# Nanobody variants against FAD assembly factor SdhE

The target is FAD assembly factor SdhE from Permianibacter.

Target sequence: MYENFATMIEQAEKRRLHYQCRRGMLELDVILLPYFEAMADQLDDAGIRRFAALLEEADPDLYTWLMGYGAPENPELLAAVAAIREFTLR

Starting nanobody, numbered sequentially rather than by an antibody scheme: EVQLVESGGGLVQAGGSLGLSCSASGLTFSDALVGWYRQAPGKQREFVARIFLGGSTEYADTVKGRFTISRDNAKNTVYLQMNSLKPEDTAVYYCSSLSAYSGRYWGQGTLVTVSS

Computed backbone of the complex, before any changes:
């Protein structure tokens, strides 16, 4: 069915992003993995794209932003970081 | 089996201080993002303070400057020192941990009552 094709693409992208959440840094893994596992099915396409873009950034930058030592200048990355940090407050 | 156990709650007069502690078994706090949350009757649970694996801390605006979170990894215990308490701080206080492989755990809570 056509819905199954779209669902297969979405699930493949989510598996790729889940793999990318494992940075090998416990400080990042403790934030990124729970966030994605809880929120992946609730994010719209824009949210998924912003998260995907964030995961392409270097680990030292992710550490800085997610630990609260600074913020990205790019508005799309800023939105992604804000969403993740807000999740950890819940 | 993971257990988080809060202690230190009680009745205190406004302007007073109270120290809470949270001890864990079945998980290691040095590997977790640990925080304190509170819930007043009829309200949603709200963030109070958290301490990251590297030791940095963050606070809700309503408690900043009055509350201090700290961690003793050797005792697998996290503390919340609450100073200059107000009646608005009356709530059940919960300890919570978030880890990469175990997810989020909650304690059963400890009641703090601040009388005027």
């Amino acid at each position: 069915m056509y819905e199954n094709f779209a669902t297969m693409i979405e699930q493949a992208e989510k598996r790729r992003l889940h793999y990318q959440c494992r940075r090998g840094m416990l400080e990042l893994d403790v934030i990124l993995l729970p966030y994605f596992e809880a929120m992946a099915d609730q994010l719209d396409d824009a949210g998924i794209r912003r998260f995907a873009a964030l995961l392409e950034e270097a680990d030292p930058d992710l550490y800085t932003w997610l630990m609260g030592y600074g913020a990205p200048e790019n508005p799309e990355l800023l939105a992604a970081v804000a969403a993740i940090r807000e999740f950890t407050l819940r | 089996e993971v257990q988080l156990v809060e202690s230190g709650g009680g009745l205190v007069q406004a302007g007073g201080s109270l120290g809470l502690s949270c001890s864990a078994s079945g998980l290691t706090f040095s590997d977790a993002l640990v925080g304190w949350y509170r819930q007043a009757p009829g309200k949603q649970r709200e963030f109070v303070a958290r301490i990251f694996l590297g030791g940095s801390t963050e606070y809700a605006d309503t408690v900043k400057g009055r509350f201090t979170i700290s961690r003793d990894n050797a005792k697998n215990t996290v503390y919340l020192q609450m100073n200059s308490l107000k009646p608005e701080d009356t709530a059940v206080y919960y300890c919570s941990s978030l880890s990469a492989y175990s997810g989020r755990y909650w304690g059963q809570g400890t009641l703090v009552t601040v009388s005027s």

All structures and binding effects here are computed, not measured.

## Leu53Val and Ser56Gly

Both changes are in the nanobody's CDR2, and the starting design has no reliable pose from which to read their old contacts. As a result of the pair, a great deal of predicted affinity is gained, and this becomes the running best.

Val53 rests against the target's Leu26, Glu27 and Val30, while Gly56 grazes target Tyr69. A compact hydrophobic side chain plausibly suits this helical surface, though either change could be responsible.

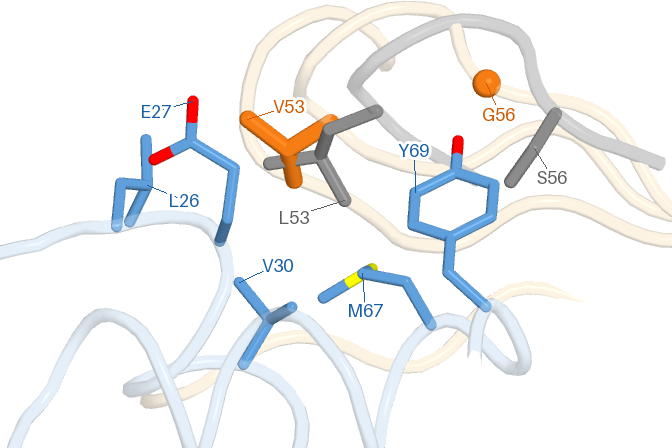
Leu53Val and Ser56Gly near target Leu26, Glu27, Val30 and Tyr69, with old side chains gray, new ones orange and target residues blue. Throughout, dashed lines are the polar contacts of just the one model drawn; the text counts only contacts that most of the models share.

## Asp31Ile and Ala100Thr

Asp31 in CDR1 lies against target Leu26, and Ala100 in CDR3 against target Asp29 and Val30. In the model, the changes appear to compromise binding severely.

Ile31 only brushes target Leu26 and Val30, while Thr100 keeps alanine's contacts and adds target Leu33. The branched side chains may be awkward here, but the contacts alone don't explain the drop.

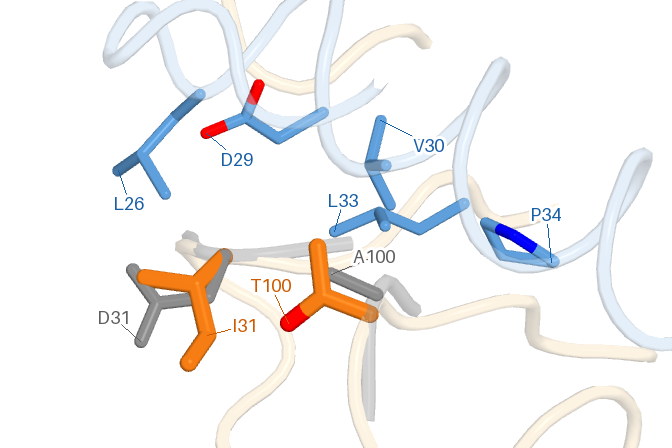
Asp31Ile and Ala100Thr beside target Leu26, Asp29, Val30 and Leu33.

## Leu33Thr and Gly54Thr

The nanobody's Leu33 in CDR1 sits against target Thr88, and Gly54 in CDR2 skims target Glu27. This variant gives a large predicted affinity loss.

No dependable pose emerges. Threonine may offer too little hydrophobic surface at position 33, or too much bulk at 54.

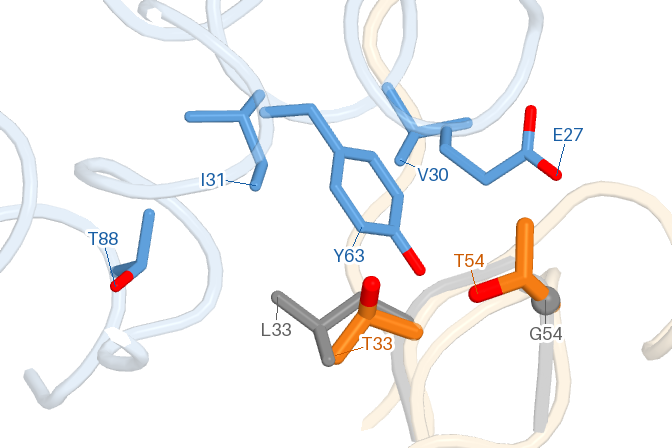
Leu33Thr and Gly54Thr overlaid on the earlier pose, near target Glu27, Ile31 and Thr88.

## Phe52Arg and Leu98Ile

Phe52 in CDR2 meets target Ile31 and Met67, while Leu98 in CDR3 leans on target Pro34. The pair appears highly detrimental to predicted binding.

The model cannot place this variant reliably. Arginine would bring charge to a greasy patch, and isoleucine's earlier branch may fit the proline less well.

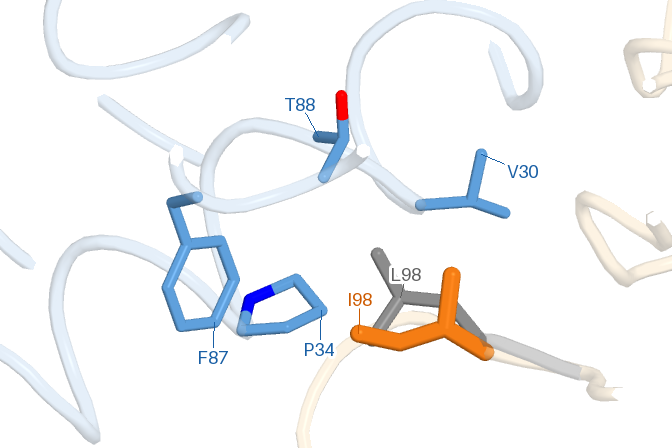
Leu98Ile overlaid on the earlier pose, near target Val30, Pro34 and Phe87.

## Phe52Tyr and Arg104Ser

Phe52 covers target Ile31 and Met67, and Arg104 in CDR3 hydrogen-bonds to the backbone of target Thr88 and Arg90. With these changes, much predicted affinity is lost.

The pose becomes uncertain. Tyrosine keeps the ring, so suspicion falls more on serine, which is probably too short to reach the target's tail.

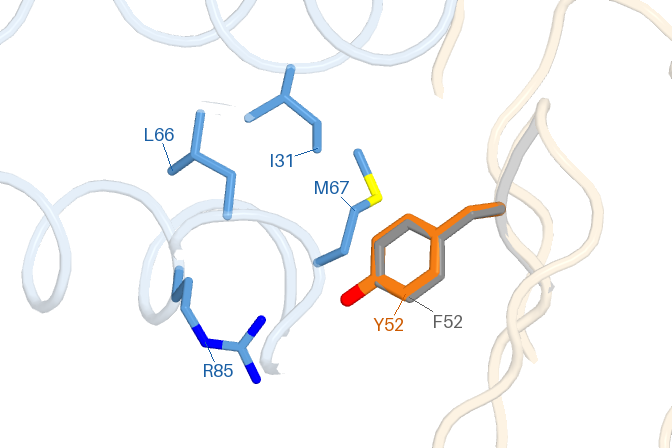
Phe52Tyr overlaid on the earlier pose, near target Ile31, Leu66 and Met67.

## Phe52Leu and Arg104Lys

The same two residues change, with their contacts to target Ile31 and Met67 and to the tail's backbone. The calculation suggests that binding is badly compromised.

Again there is no trustworthy pose. Leucine stays hydrophobic and lysine stays positive, so ring shape or arginine's multiple hydrogen-bond donors may matter.

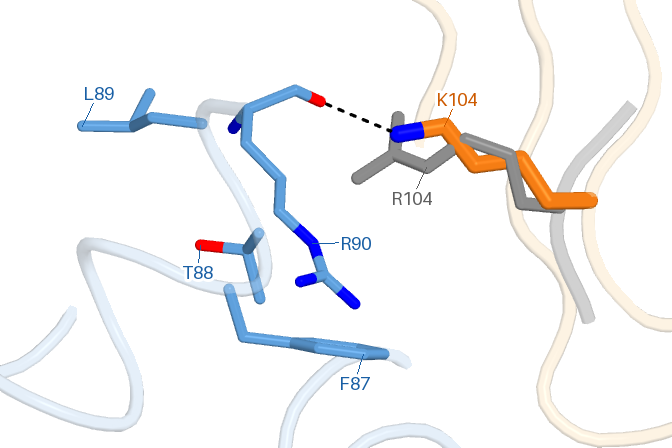
Arg104Lys beside target Phe87, Thr88, Leu89 and Arg90.

## Phe52Ile and Gly54Ile

Phe52 lies on target Ile31 and Met67, with Gly54 just reaching target Glu27. The variant shows a steep loss of predicted affinity.

Both isoleucines touch target Glu27, and Ile52 keeps Met67 but loses Ile31. The nanobody's Arg50 trades its hydrogen bond with target Thr88 for one to the Leu66 backbone. Its Leu33 and Val53 lose target Thr88 and Val30, respectively, suggesting that the interface has shifted.

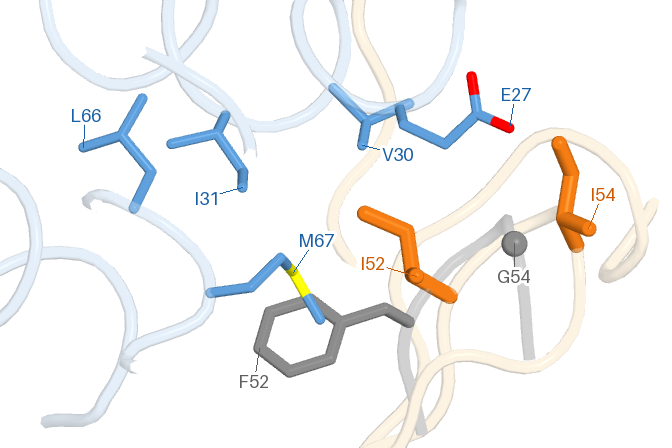
Phe52Ile and Gly54Ile near target Glu27, Ile31 and Met67.

## Asp31Ser and Arg50Val

Asp31 contacts target Leu26. Arg50 in CDR2 hydrogen-bonds to target Thr88 and rests on Leu89, but also sits near the target's positive Arg85. The changes appear beneficial to predicted binding, making this the running best.

Val50 keeps the Leu89 contact, and Ser31 lightly touches target Leu26 and Val30. Nanobody Tyr37 and Arg104 lose backbone hydrogen bonds to target Thr88 and Arg90, respectively, and Ala100 leaves target Val30. Relief of charge repulsion may outweigh these losses, although serine could contribute too.

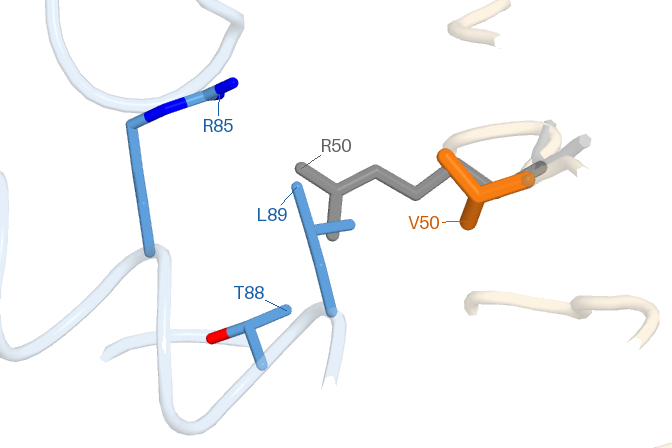
Arg50Val beside target Arg85, Thr88 and Leu89.

## Tyr101Trp and Arg104Asn

Tyr101 in CDR3 grazes target Arg22, while Arg104 now bonds to the backbone of target Phe87 and Thr88. Predicted affinity falls sharply as a result of this pair.

No convincing pose remains. Asparagine can donate hydrogen bonds but probably lacks the reach, and tryptophan's bulk may also interfere.

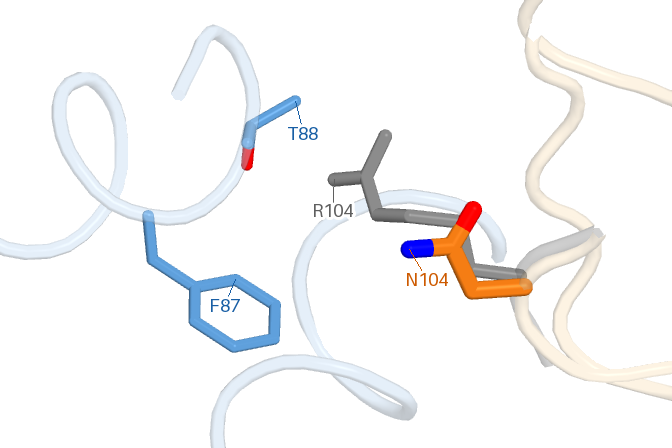
Arg104Asn overlaid on the earlier pose, near target Phe87 and Thr88.

## Ser31Gly and Val53Asp

Ser31 brushes target Leu26 and Val30, and Val53 nestles against both of these and Glu27. According to the model, the changes weaken binding greatly.

The nanobody's placement becomes unreliable. Aspartate would put a negative charge beside a glutamate and two hydrophobic residues, a likely mismatch, while glycine may loosen CDR1.

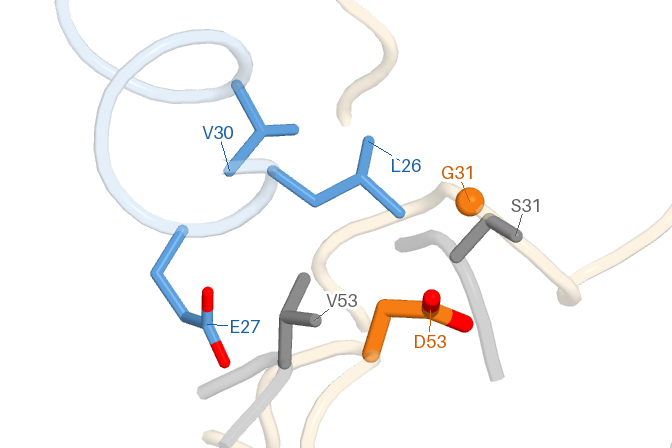
Ser31Gly and Val53Asp beside target Leu26, Glu27 and Val30.

## Gly54Leu and Tyr101Gly

Gly54 and Tyr101 make only glancing contact with target Glu27 and Arg22, respectively. This variant gives a predicted affinity loss.

Leu54 rests on target Glu27 and hydrogen-bonds to it through the backbone, while Gly101 has no stable contact. Nanobody Ser31 and Leu98 gain packing on target Leu26 and Thr88, and Tyr37 bonds to the target's Arg90 backbone. These additions don't explain the decline, which might reflect altered loop flexibility.

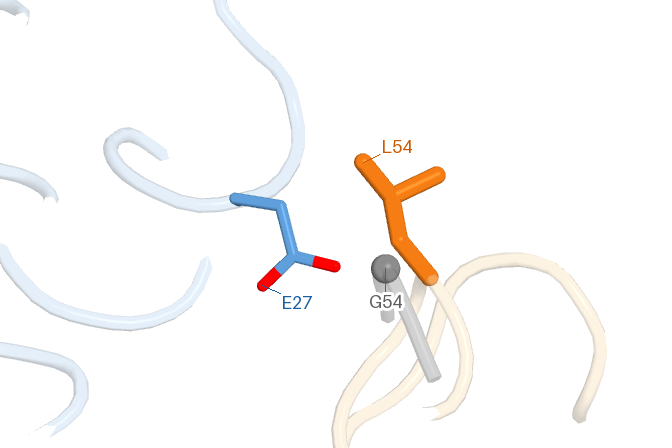
Gly54Leu beside target Glu27.

## Gly54Ile and Arg104Thr

Gly54 skims target Glu27, and Arg104 holds the backbone of target Phe87 and Thr88. The combination appears very damaging to predicted binding.

The model finds no secure pose. Isoleucine may constrain CDR2, and threonine probably cannot span the distance arginine does.

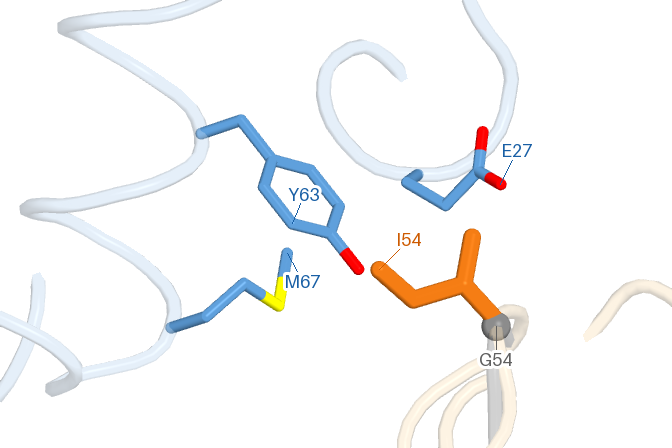
Gly54Ile overlaid on the earlier pose, near target Glu27, Tyr63 and Met67.

## Phe52Tyr and Ser99Thr

Phe52 sits on target Ile31 and Met67, while Ser99 in CDR3 lightly touches target Val30 and Pro34. With these changes predicted affinity is gained, and the variant becomes the running best.

Both new residues keep the same partners, so the contacts don't account for the gain. Tyrosine is tolerated here, which points toward Arg104Ser as the problem in their earlier pairing.

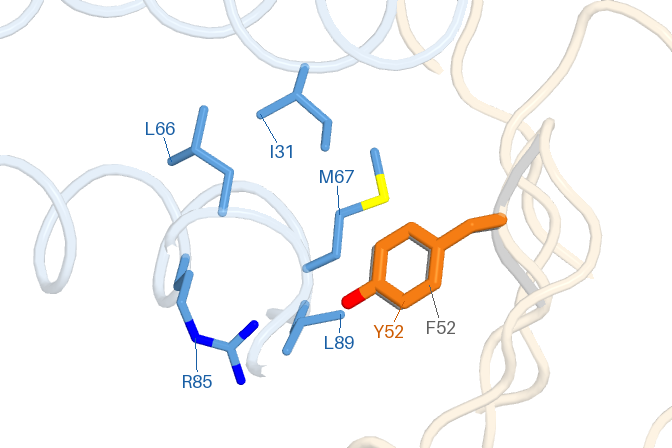
Phe52Tyr beside target Ile31, Leu66 and Met67.

## Leu98Ile and Arg104Trp

Leu98 rests on target Pro34, and Arg104 bonds to the backbone of target Phe87 and Thr88. The computation indicates heavily compromised binding.

No reliable pose is found. Tryptophan is rigid and has just one side-chain donor, making it a doubtful substitute for arginine, though Ile98 may share the blame.

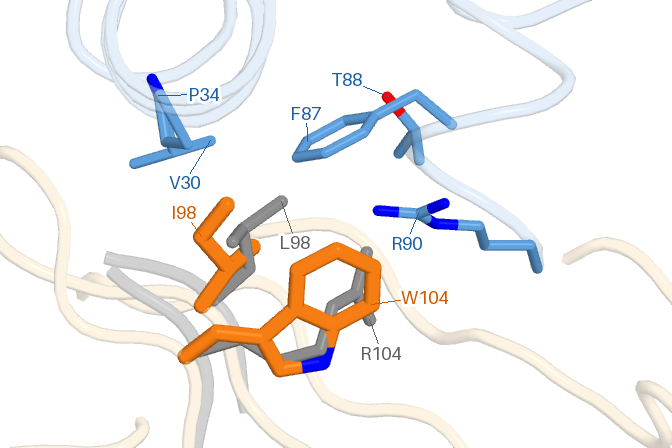
Leu98Ile and Arg104Trp overlaid on the earlier pose, near target Pro34, Phe87 and Thr88.

## Tyr52Trp and Tyr101Arg

Tyr52 covers target Ile31 and Met67, and Tyr101 now lies against target Leu33. The variant comes out with lower predicted affinity.

Trp52 keeps both contacts and adds target Thr88 and Leu89, but Arg101 finds no lasting partner. Nanobody Leu33 loses target Ile31, and Arg104 loses its bond to target Phe87. The larger ring may displace its neighbors, or the missing Tyr101 packing may be the cost.

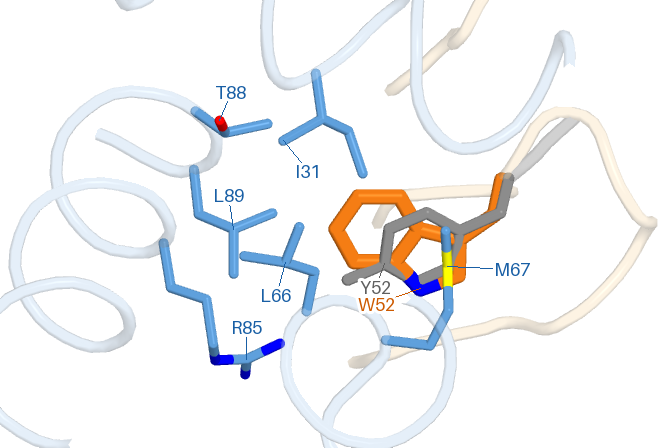
Tyr52Trp near target Ile31, Met67, Thr88 and Leu89.

## Leu33Tyr and Leu98Met

The nanobody's Leu33 contacts target Ile31, and its Leu98 contacts target Pro34. The pair appears strongly detrimental to predicted binding.

Both keep their partners, with Tyr33 adding target Val30 and Thr88, and Met98 adding target Phe87. Crowding is possible, but the contacts give no clear explanation.

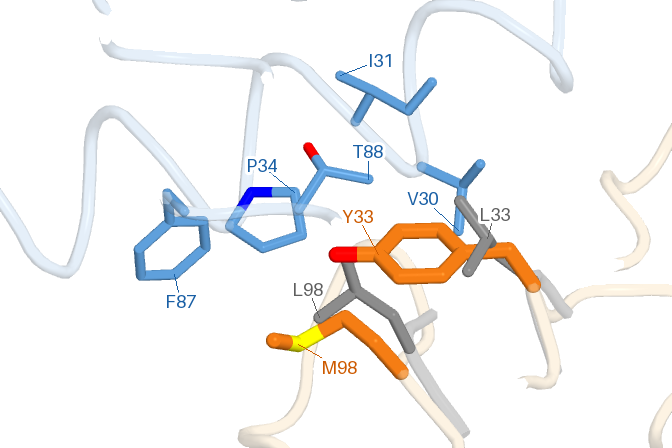
Leu33Tyr and Leu98Met near target Val30, Ile31, Pro34, Phe87 and Thr88.

## What the predictions favor

The best design overall carries Asp31Ser, Arg50Val, Phe52Tyr, Leu53Val, Ser56Gly and Ser99Thr. Its predicted binding is far better than the start's, with a confidently modelled interface.

Final nanobody: EVQLVESGGGLVQAGGSLGLSCSASGLTFSSALVGWYRQAPGKQREFVAVIYVGGGTEYADTVKGRFTISRDNAKNTVYLQMNSLKPEDTAVYYCSSLTAYSGRYWGQGTLVTVSS

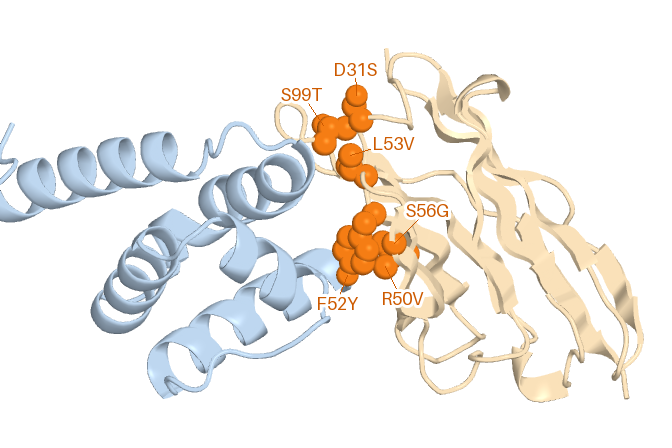
The final complex, with the target pale blue, the nanobody pale orange and side chains that differ from the start as orange spheres.

Because changes come in pairs, individual preferences are inferences. On the target's helical face, the predictions favor closely fitted, mostly hydrophobic nanobody side chains. Val53 meets target Leu26, Glu27 and Val30, while Tyr52 and Leu33 share target Ile31, with the ring also covering Met67. In CDR3, Leu98 lies on target Pro34, little Ala100 on target Asp29 and Val30, and Tyr101 on target Leu33.

At the target's tail, Leu89 is surrounded by the nanobody's Val50 and framework residues Tyr37 and Phe47, with Tyr37 also bonding to its backbone. Nanobody Glu58 forms a salt bridge with target Arg85, and Arg104 supplies long-reaching donors for the backbone of target Phe87 and Thr88.

The predictions favor keeping Arg104, Leu33, Leu98, Tyr101 and Gly54 in the nanobody, along with phenylalanine or tyrosine at 52. They argue against positive charge near target Arg85, negative charge near target Glu27, and adding bulk merely to make more contacts.